The target is large ribosomal subunit protein bL17.

Target sequence: MRHRVKMRKLKRPTPHRLALLRQLACDLILSGKIETTTAKAKELRRFVEKLITKAKEFDPNNTKSPQSINSARYIFSFLQNKKAVKKLLEEITPKFKDRPGGYIRIIKLYQRAGDSAQKSIITFVN

Starting minibinder sequence: DEEELEEYEEDLEGIDEDDEDYGSFEKRVAKLMRMMNKAERRGDDELLYVLFVFMAKIFLYDDDDDEEFEKIVKEAEKIFKKRLKELEKEKEQQ

Computed backbone of the complex, before any changes:
């Protein structure tokens, strides 16, 4: 028996961790900016920038391209939100067509006394 | 990349139709993803391309119409089941 198969089934979702990132990504895409902890903002940036890179590879007119299909599958399965997917593909990604990366900006806010979490605003670059 | 895609798809595929924590949209997407993954495992690229078109319709259509979602999923299921029957007939004729 190959050792990879059942590990994935047994470790199948950490739904709280992935669900949190999914919700934050959807909120960012739909509103254009959100406030969260700096740690979560940095983690979220990695995922959303990858979503934009995948969206740039997606060509809806080339449905037989494995690249385009896999890019769409990546986006659909991560976001699981119709409005967020539509806005990512139709409004956000076209603005970055000629930019090779660096689509997300994180702006640190003050750290409150007694609060263990540093806050930041995460948004798209202009 | 490939590992992340598998993780996200497994999370989505794990949505049970009876799970009250998920809405009907997530459940329908999960069903279509399961059909696409079965087509891919069989190497049935034509079925995969057709199912992908249905998946894209679900995400890109204006979503004021729950009946449109149900039509898309039902049509995809008909195509998938017809294809499975064709493959069973081919095996019987080997």

All structures and outcomes here come from computation, not from experiment.

## Mutant 1

How do Y to I at binder position 8, Y to W at 49 and F to D at 52 affect recognition of the target?

Predicted recognition suffers, so the starting design stays. Binder Y8 originally lies against target L18, F47, Y74, S77 and F78, while binder Y49 and F52 share target I69. The mutant cannot be placed reliably, but lost aromatic packing is a plausible cause.

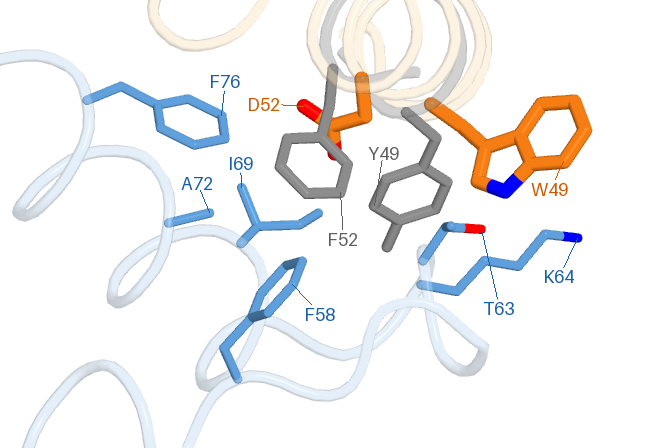
F to D at 52 and Y to W at 49, overlaid on the earlier pose near target K64, I69 and A72, with old side chains gray, new ones orange and target residues blue. These views use one predicted model apiece and draw its polar contacts as dashes; only those that persist from model to model count as bonds in the text.

## Mutant 2

Can I order E to Y at position 7 and D to N at 11 without losing binding?

Yes, binding is predicted to improve, and this becomes the best design so far. Binder E7 has no steady partner, whereas tyrosine rests against target R12 and P13 and hydrogen-bonds to the latter's backbone. Binder N11 trades a salt bridge with target R22 for hydrogen bonds to R22 and Q80. Either replacement could be responsible.

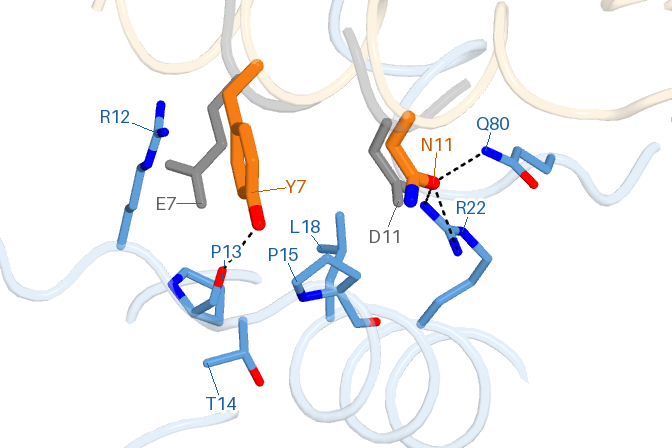
E to Y at 7 and D to N at 11, near target R12, P13, R22 and Q80.

## Mutant 3

Do E to V at position 9, M to Y at 36 and Y to R at 49 improve affinity?

No, predicted affinity drops sharply, and no dependable pose emerges. Binder E9 and M36 normally engage target R73, and valine cannot keep the glutamate's salt bridge. The new arginine may also repel target K64.

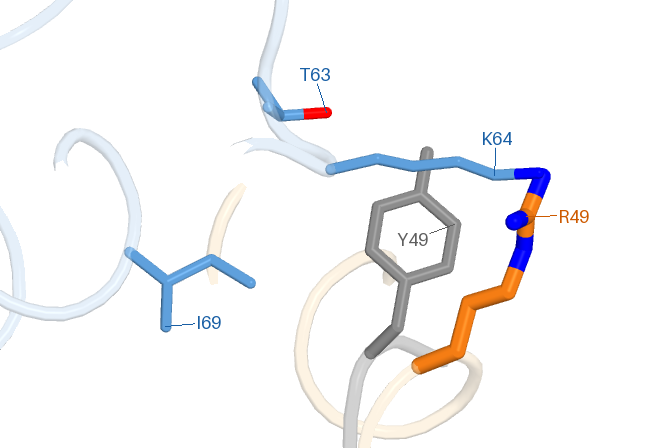
Y to R at 49, overlaid on the earlier pose near target T63, K64 and I69.

## Mutant 4

What happens to recognition with E to D at position 3, I to E at 58 and L to F at 60?

Predicted recognition suffers greatly, leaving the binder's placement uncertain. Binder E3 has no steady partner, and binder I58 and L60 only graze the target, so the contacts do not explain the loss.

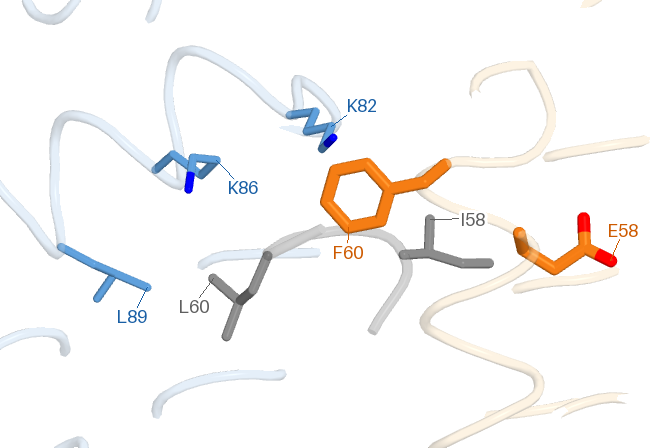
I to E at 58 and L to F at 60, overlaid near target K82, K86 and L89.

## Mutant 5

Is it safe to order F to E at position 52 and F to Y at 69?

No, predicted binding falls steeply, with no reliable pose. Binder F52 normally sits against target T63, I69 and A72, a largely nonpolar patch that probably disfavors a charge. Altering binder F69, which touches target K82, may contribute.

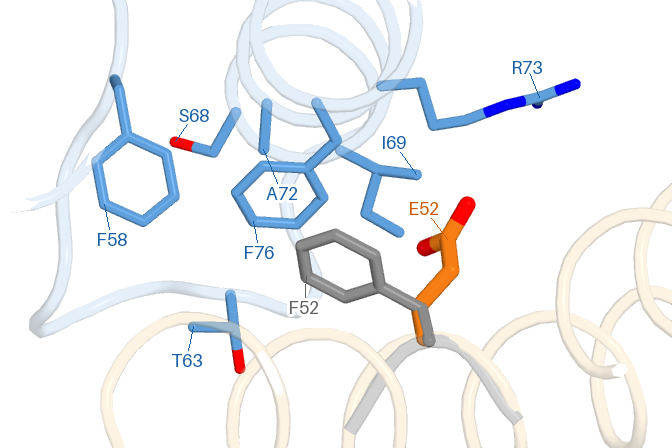
F to E at 52, overlaid near target T63, I69 and A72.

## Mutant 6

Could you tell me whether F to R at position 52 and L to R at 60 raise affinity?

No, predicted affinity is far lower, and the pose is uncertain. Binder L60 only brushes target K86 and L89. Mutants with either charge at 52 have now lost ground, suggesting that the patch around target I69 prefers a hydrophobic partner.

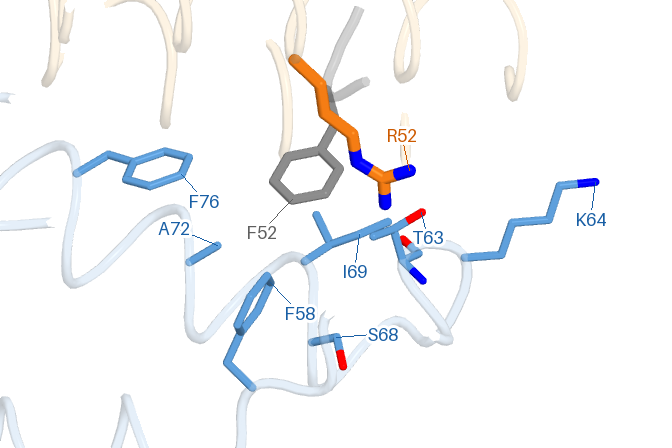
F to R at 52, overlaid near target I69, A72 and F76.

## Mutant 7

How does recognition respond to D to Y at position 1 and L to D at 48?

It suffers badly in the prediction, which settles on no clear pose. Tyrosine cannot reproduce the salt bridges from binder D1 to target K50 and K54. Binder L48 hardly reaches target R73, though aspartate there might destabilize the binder's third helix.

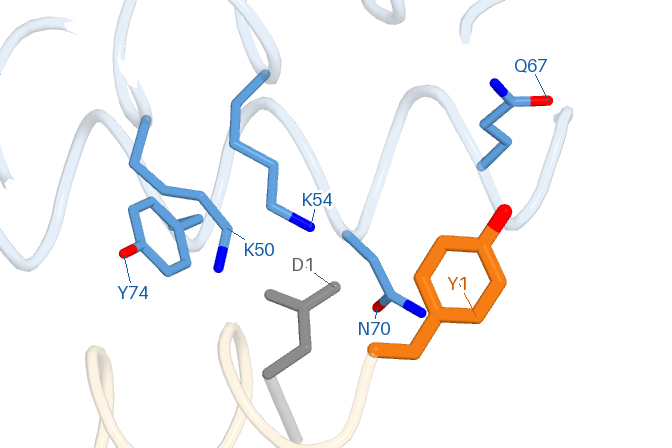
D to Y at 1, overlaid near target K50 and K54.

## Mutant 8

Can I order F to L at position 25 and Y to Q at 49 and keep binding?

No, binding is expected to drop greatly, and the mutant has no trustworthy placement. Binder F25 normally leans on target N81 and K82, and binder Y49 on target T63 and K64. Both rings go together, so neither can be singled out.

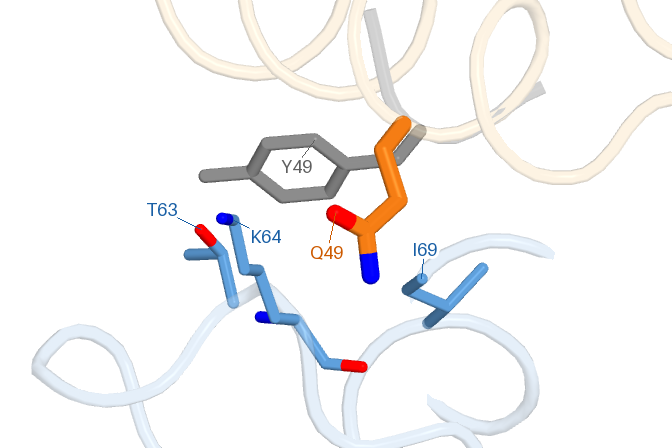
Y to Q at 49, overlaid near target T63, K64 and I69.

## Mutant 9

Does affinity improve with E to Q at position 26, F to Y at 59 and Y to S at 61?

Yes, predicted affinity improves greatly, and all three join the best design so far. Binder Y59 keeps the packing against target F76 and V85, extends it to Q80 and K82, and hydrogen-bonds to the F76 backbone. Binder Q26 and S61 add hydrogen bonds to target Q80 and K82, respectively. Together these seem to outweigh losses elsewhere, including binder D64's salt bridge to target K82.

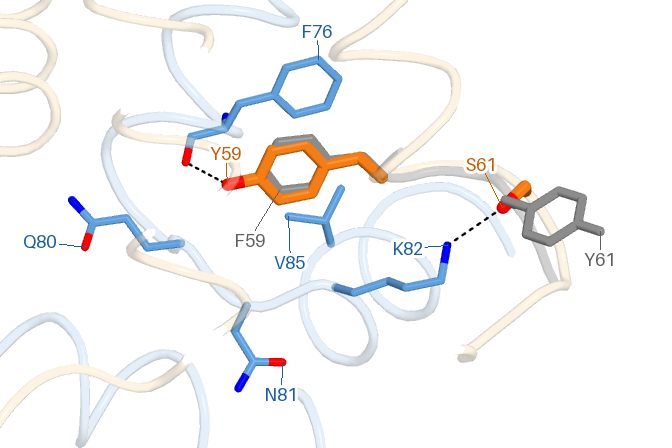
F to Y at 59 and Y to S at 61, near target F76, Q80, K82 and V85.

## Mutant 10

What do Y to F at position 8 and A to I at 56 do to recognition?

Predicted recognition suffers. The binder's ring at 8 loses target L18, S77 and F78, touching only R73 and Y74. Binder I56 reaches target F58 as well as F76, apparently without making up the difference.

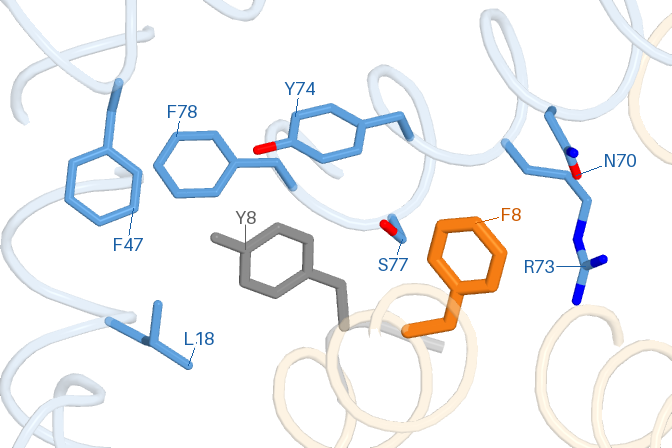
Y to F at 8, near target L18, R73, Y74 and F78.

## Mutant 11

Can I safely order Y to F at position 8, Y to Q at 49 and L to A at 51?

No, predicted binding drops sharply. Binder F8 keeps its packing this time, but binder Q49 loses the hydrogen bond to target T63 and the contact with I69. Binder L51 has no steady target partner, so shrinking it might instead weaken the fold.

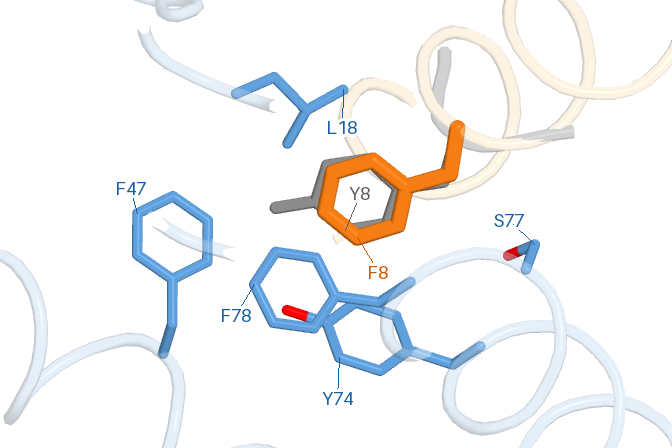
Y to F at 8, near target L18, F47, Y74 and F78.

## Mutant 12

Would Y to Q at position 49 and V to E at 53 increase affinity?

No, predicted affinity is about steady, and neither replacement is kept. Binder Q49 retains only target K64, which binder E53 just grazes. The tyrosine at 49 thus looks dispensable, pointing to the other replacements as the trouble in mutant 11.

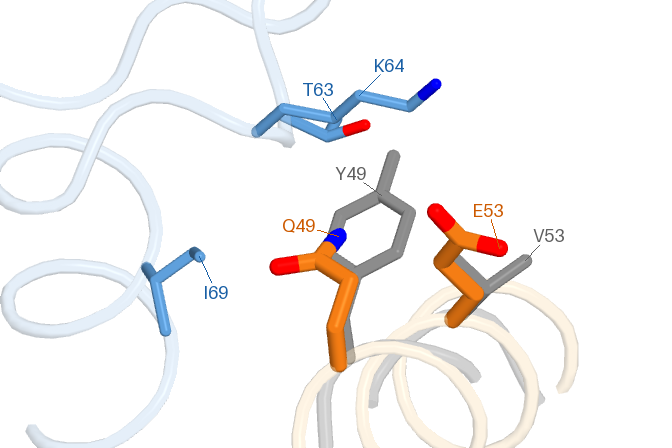
Y to Q at 49 and V to E at 53, near target T63, K64 and I69.

## Mutant 13

How is recognition affected by Y to F at position 8 and E to K at 46?

It is predicted to suffer. Binder F8 preserves the ring's packing and position 46 has no steady target contact, though binder E9 packs less against target R73. The missing hydroxyl or the reversed charge could matter, and the contacts do not settle which.

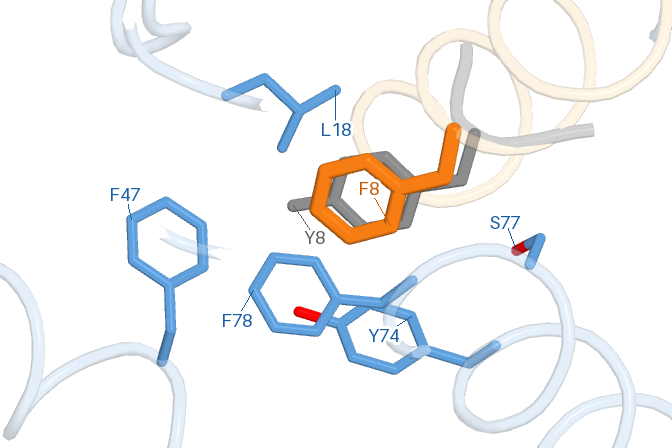
Y to F at 8, near target L18, Y74, S77 and F78.

## Mutant 14

Can I order Y to F at position 8, E to S at 9 and F to V at 52 without worry?

No, binding is expected to drop. Binder F8 stays packed, but serine gives up the salt bridge to target R73, and the smaller valine no longer reaches target A72. Any of the three may contribute.

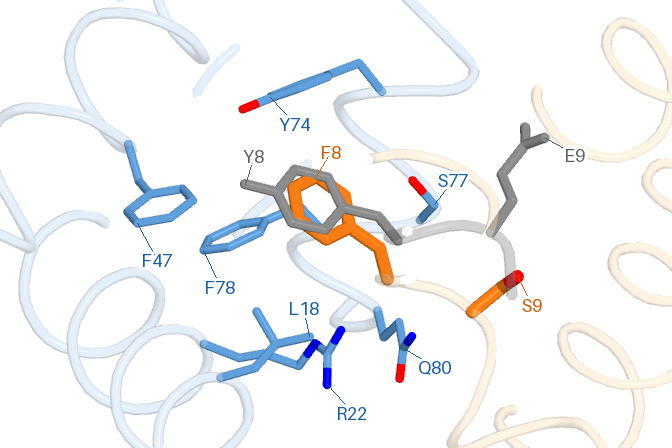
Y to F at 8 and E to S at 9, near target R22, Y74 and Q80.

## Mutant 15

Do Y to L at position 8 and D to E at 62 strengthen affinity?

No, predicted affinity falls greatly, and the binder shifts on the target. Leucine loses the contact with target S77, while the longer glutamate fails to keep the salt bridge to target K86. Preserving hydrophobicity and charge is apparently not enough.

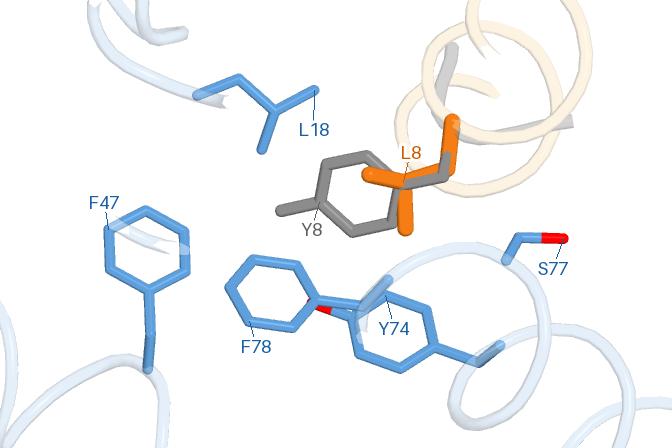
Y to L at 8, near target L18, Y74, S77 and F78.

## Mutant 16

What effect do E to K at position 3 and D to E at 64 have on recognition?

Predicted recognition looks essentially the same, and the best design so far stands. Binder position 3 has no steady partner and 64 only skims target K82 and K83, which probably explains the tolerance. Binder D1 loses its salt bridge to target K50 at little apparent cost.

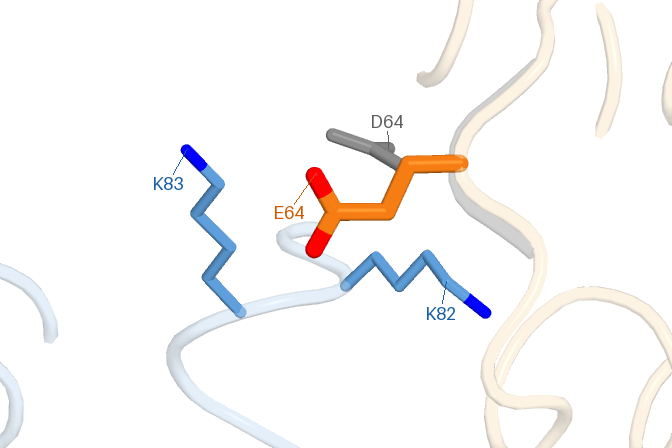
D to E at 64, near target K82 and K83.

## Mutant 17

Will binding hold if I order L to Y at position 5 and E to Q at 9?

No, predicted binding drops. Binder Y5 gains a hydrogen bond to target N70 but loses leucine's packing on target R73, while binder Q9 offers that arginine a hydrogen bond instead of a salt bridge. A looser hold on it is a likely cause.

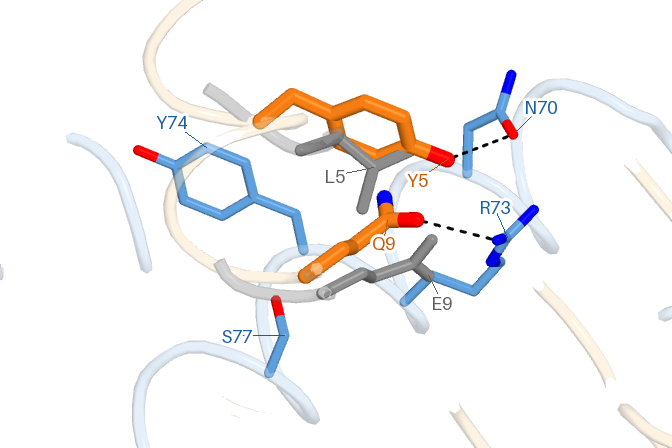
L to Y at 5 and E to Q at 9, near target N70, R73 and Y74.

## Mutant 18

Is affinity improved by N to L at position 11 and F to L at 52?

No, predicted affinity stays about level, and the pair is not kept. Binder L52 maintains contact with target I69, A72 and R73 and adds F76, so a ring seems unnecessary here. Binder L11 exchanges hydrogen bonds to target R22 and Q80 for packing against target P15.

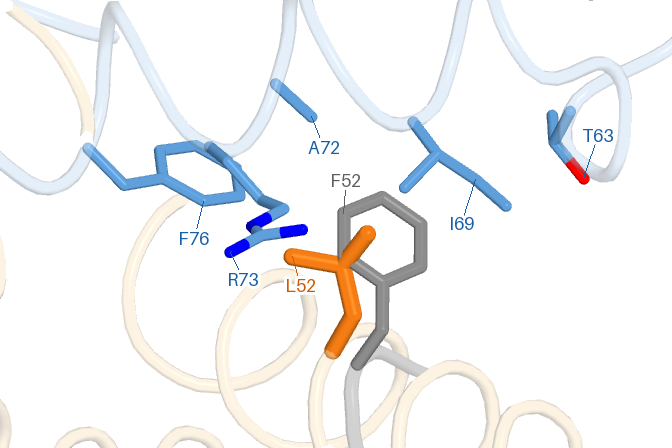
F to L at 52, near target I69, A72, R73 and F76.

## What the target wants

The best design overall is mutant 9, predicted to bind far better than the start. It carries E to Y at position 7, D to N at 11, E to Q at 26, F to Y at 59 and Y to S at 61.

Final sequence: DEEELEYYEENLEGIDEDDEDYGSFQKRVAKLMRMMNKAERRGDDELLYVLFVFMAKIYLSDDDDDEEFEKIVKEAEKIFKKRLKELEKEKEQQ

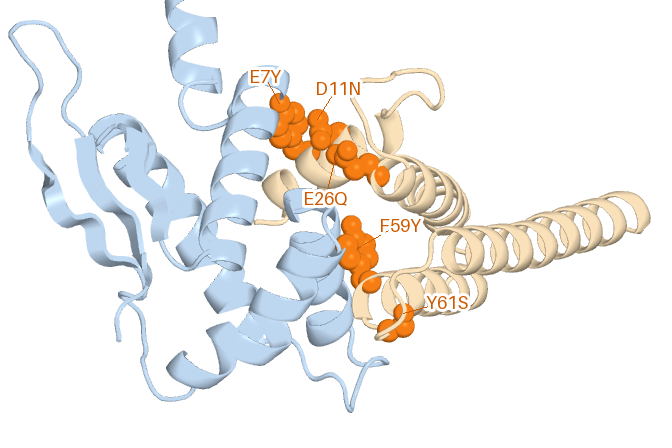
The final complex, with the target pale blue, the binder pale orange and side chains that differ from the start as orange spheres.

On the binder's first helix, the predictions favor tyrosine at 8 against target L18, Y74, S77 and F78, with leucine at 5 and glutamate at 9 holding target R73. Tyrosine at 7, reaching target R12 and P13, is favored together with asparagine at 11.

On the third helix, they favor a sizeable hydrophobic residue at 52, phenylalanine or leucine, against target I69 and A72. Tyrosine at 59, with glutamine at 26 and serine at 61, supplies packing and hydrogen bonds around target F76, Q80 and K82.

Because every mutant combines replacements, these preferences are inferences. The predictions tolerate some change at binder positions 3, 11, 49, 53 and 64, but argue against putting a charge at 52, removing the acid at 9, or replacing the tyrosine at 8, even with phenylalanine.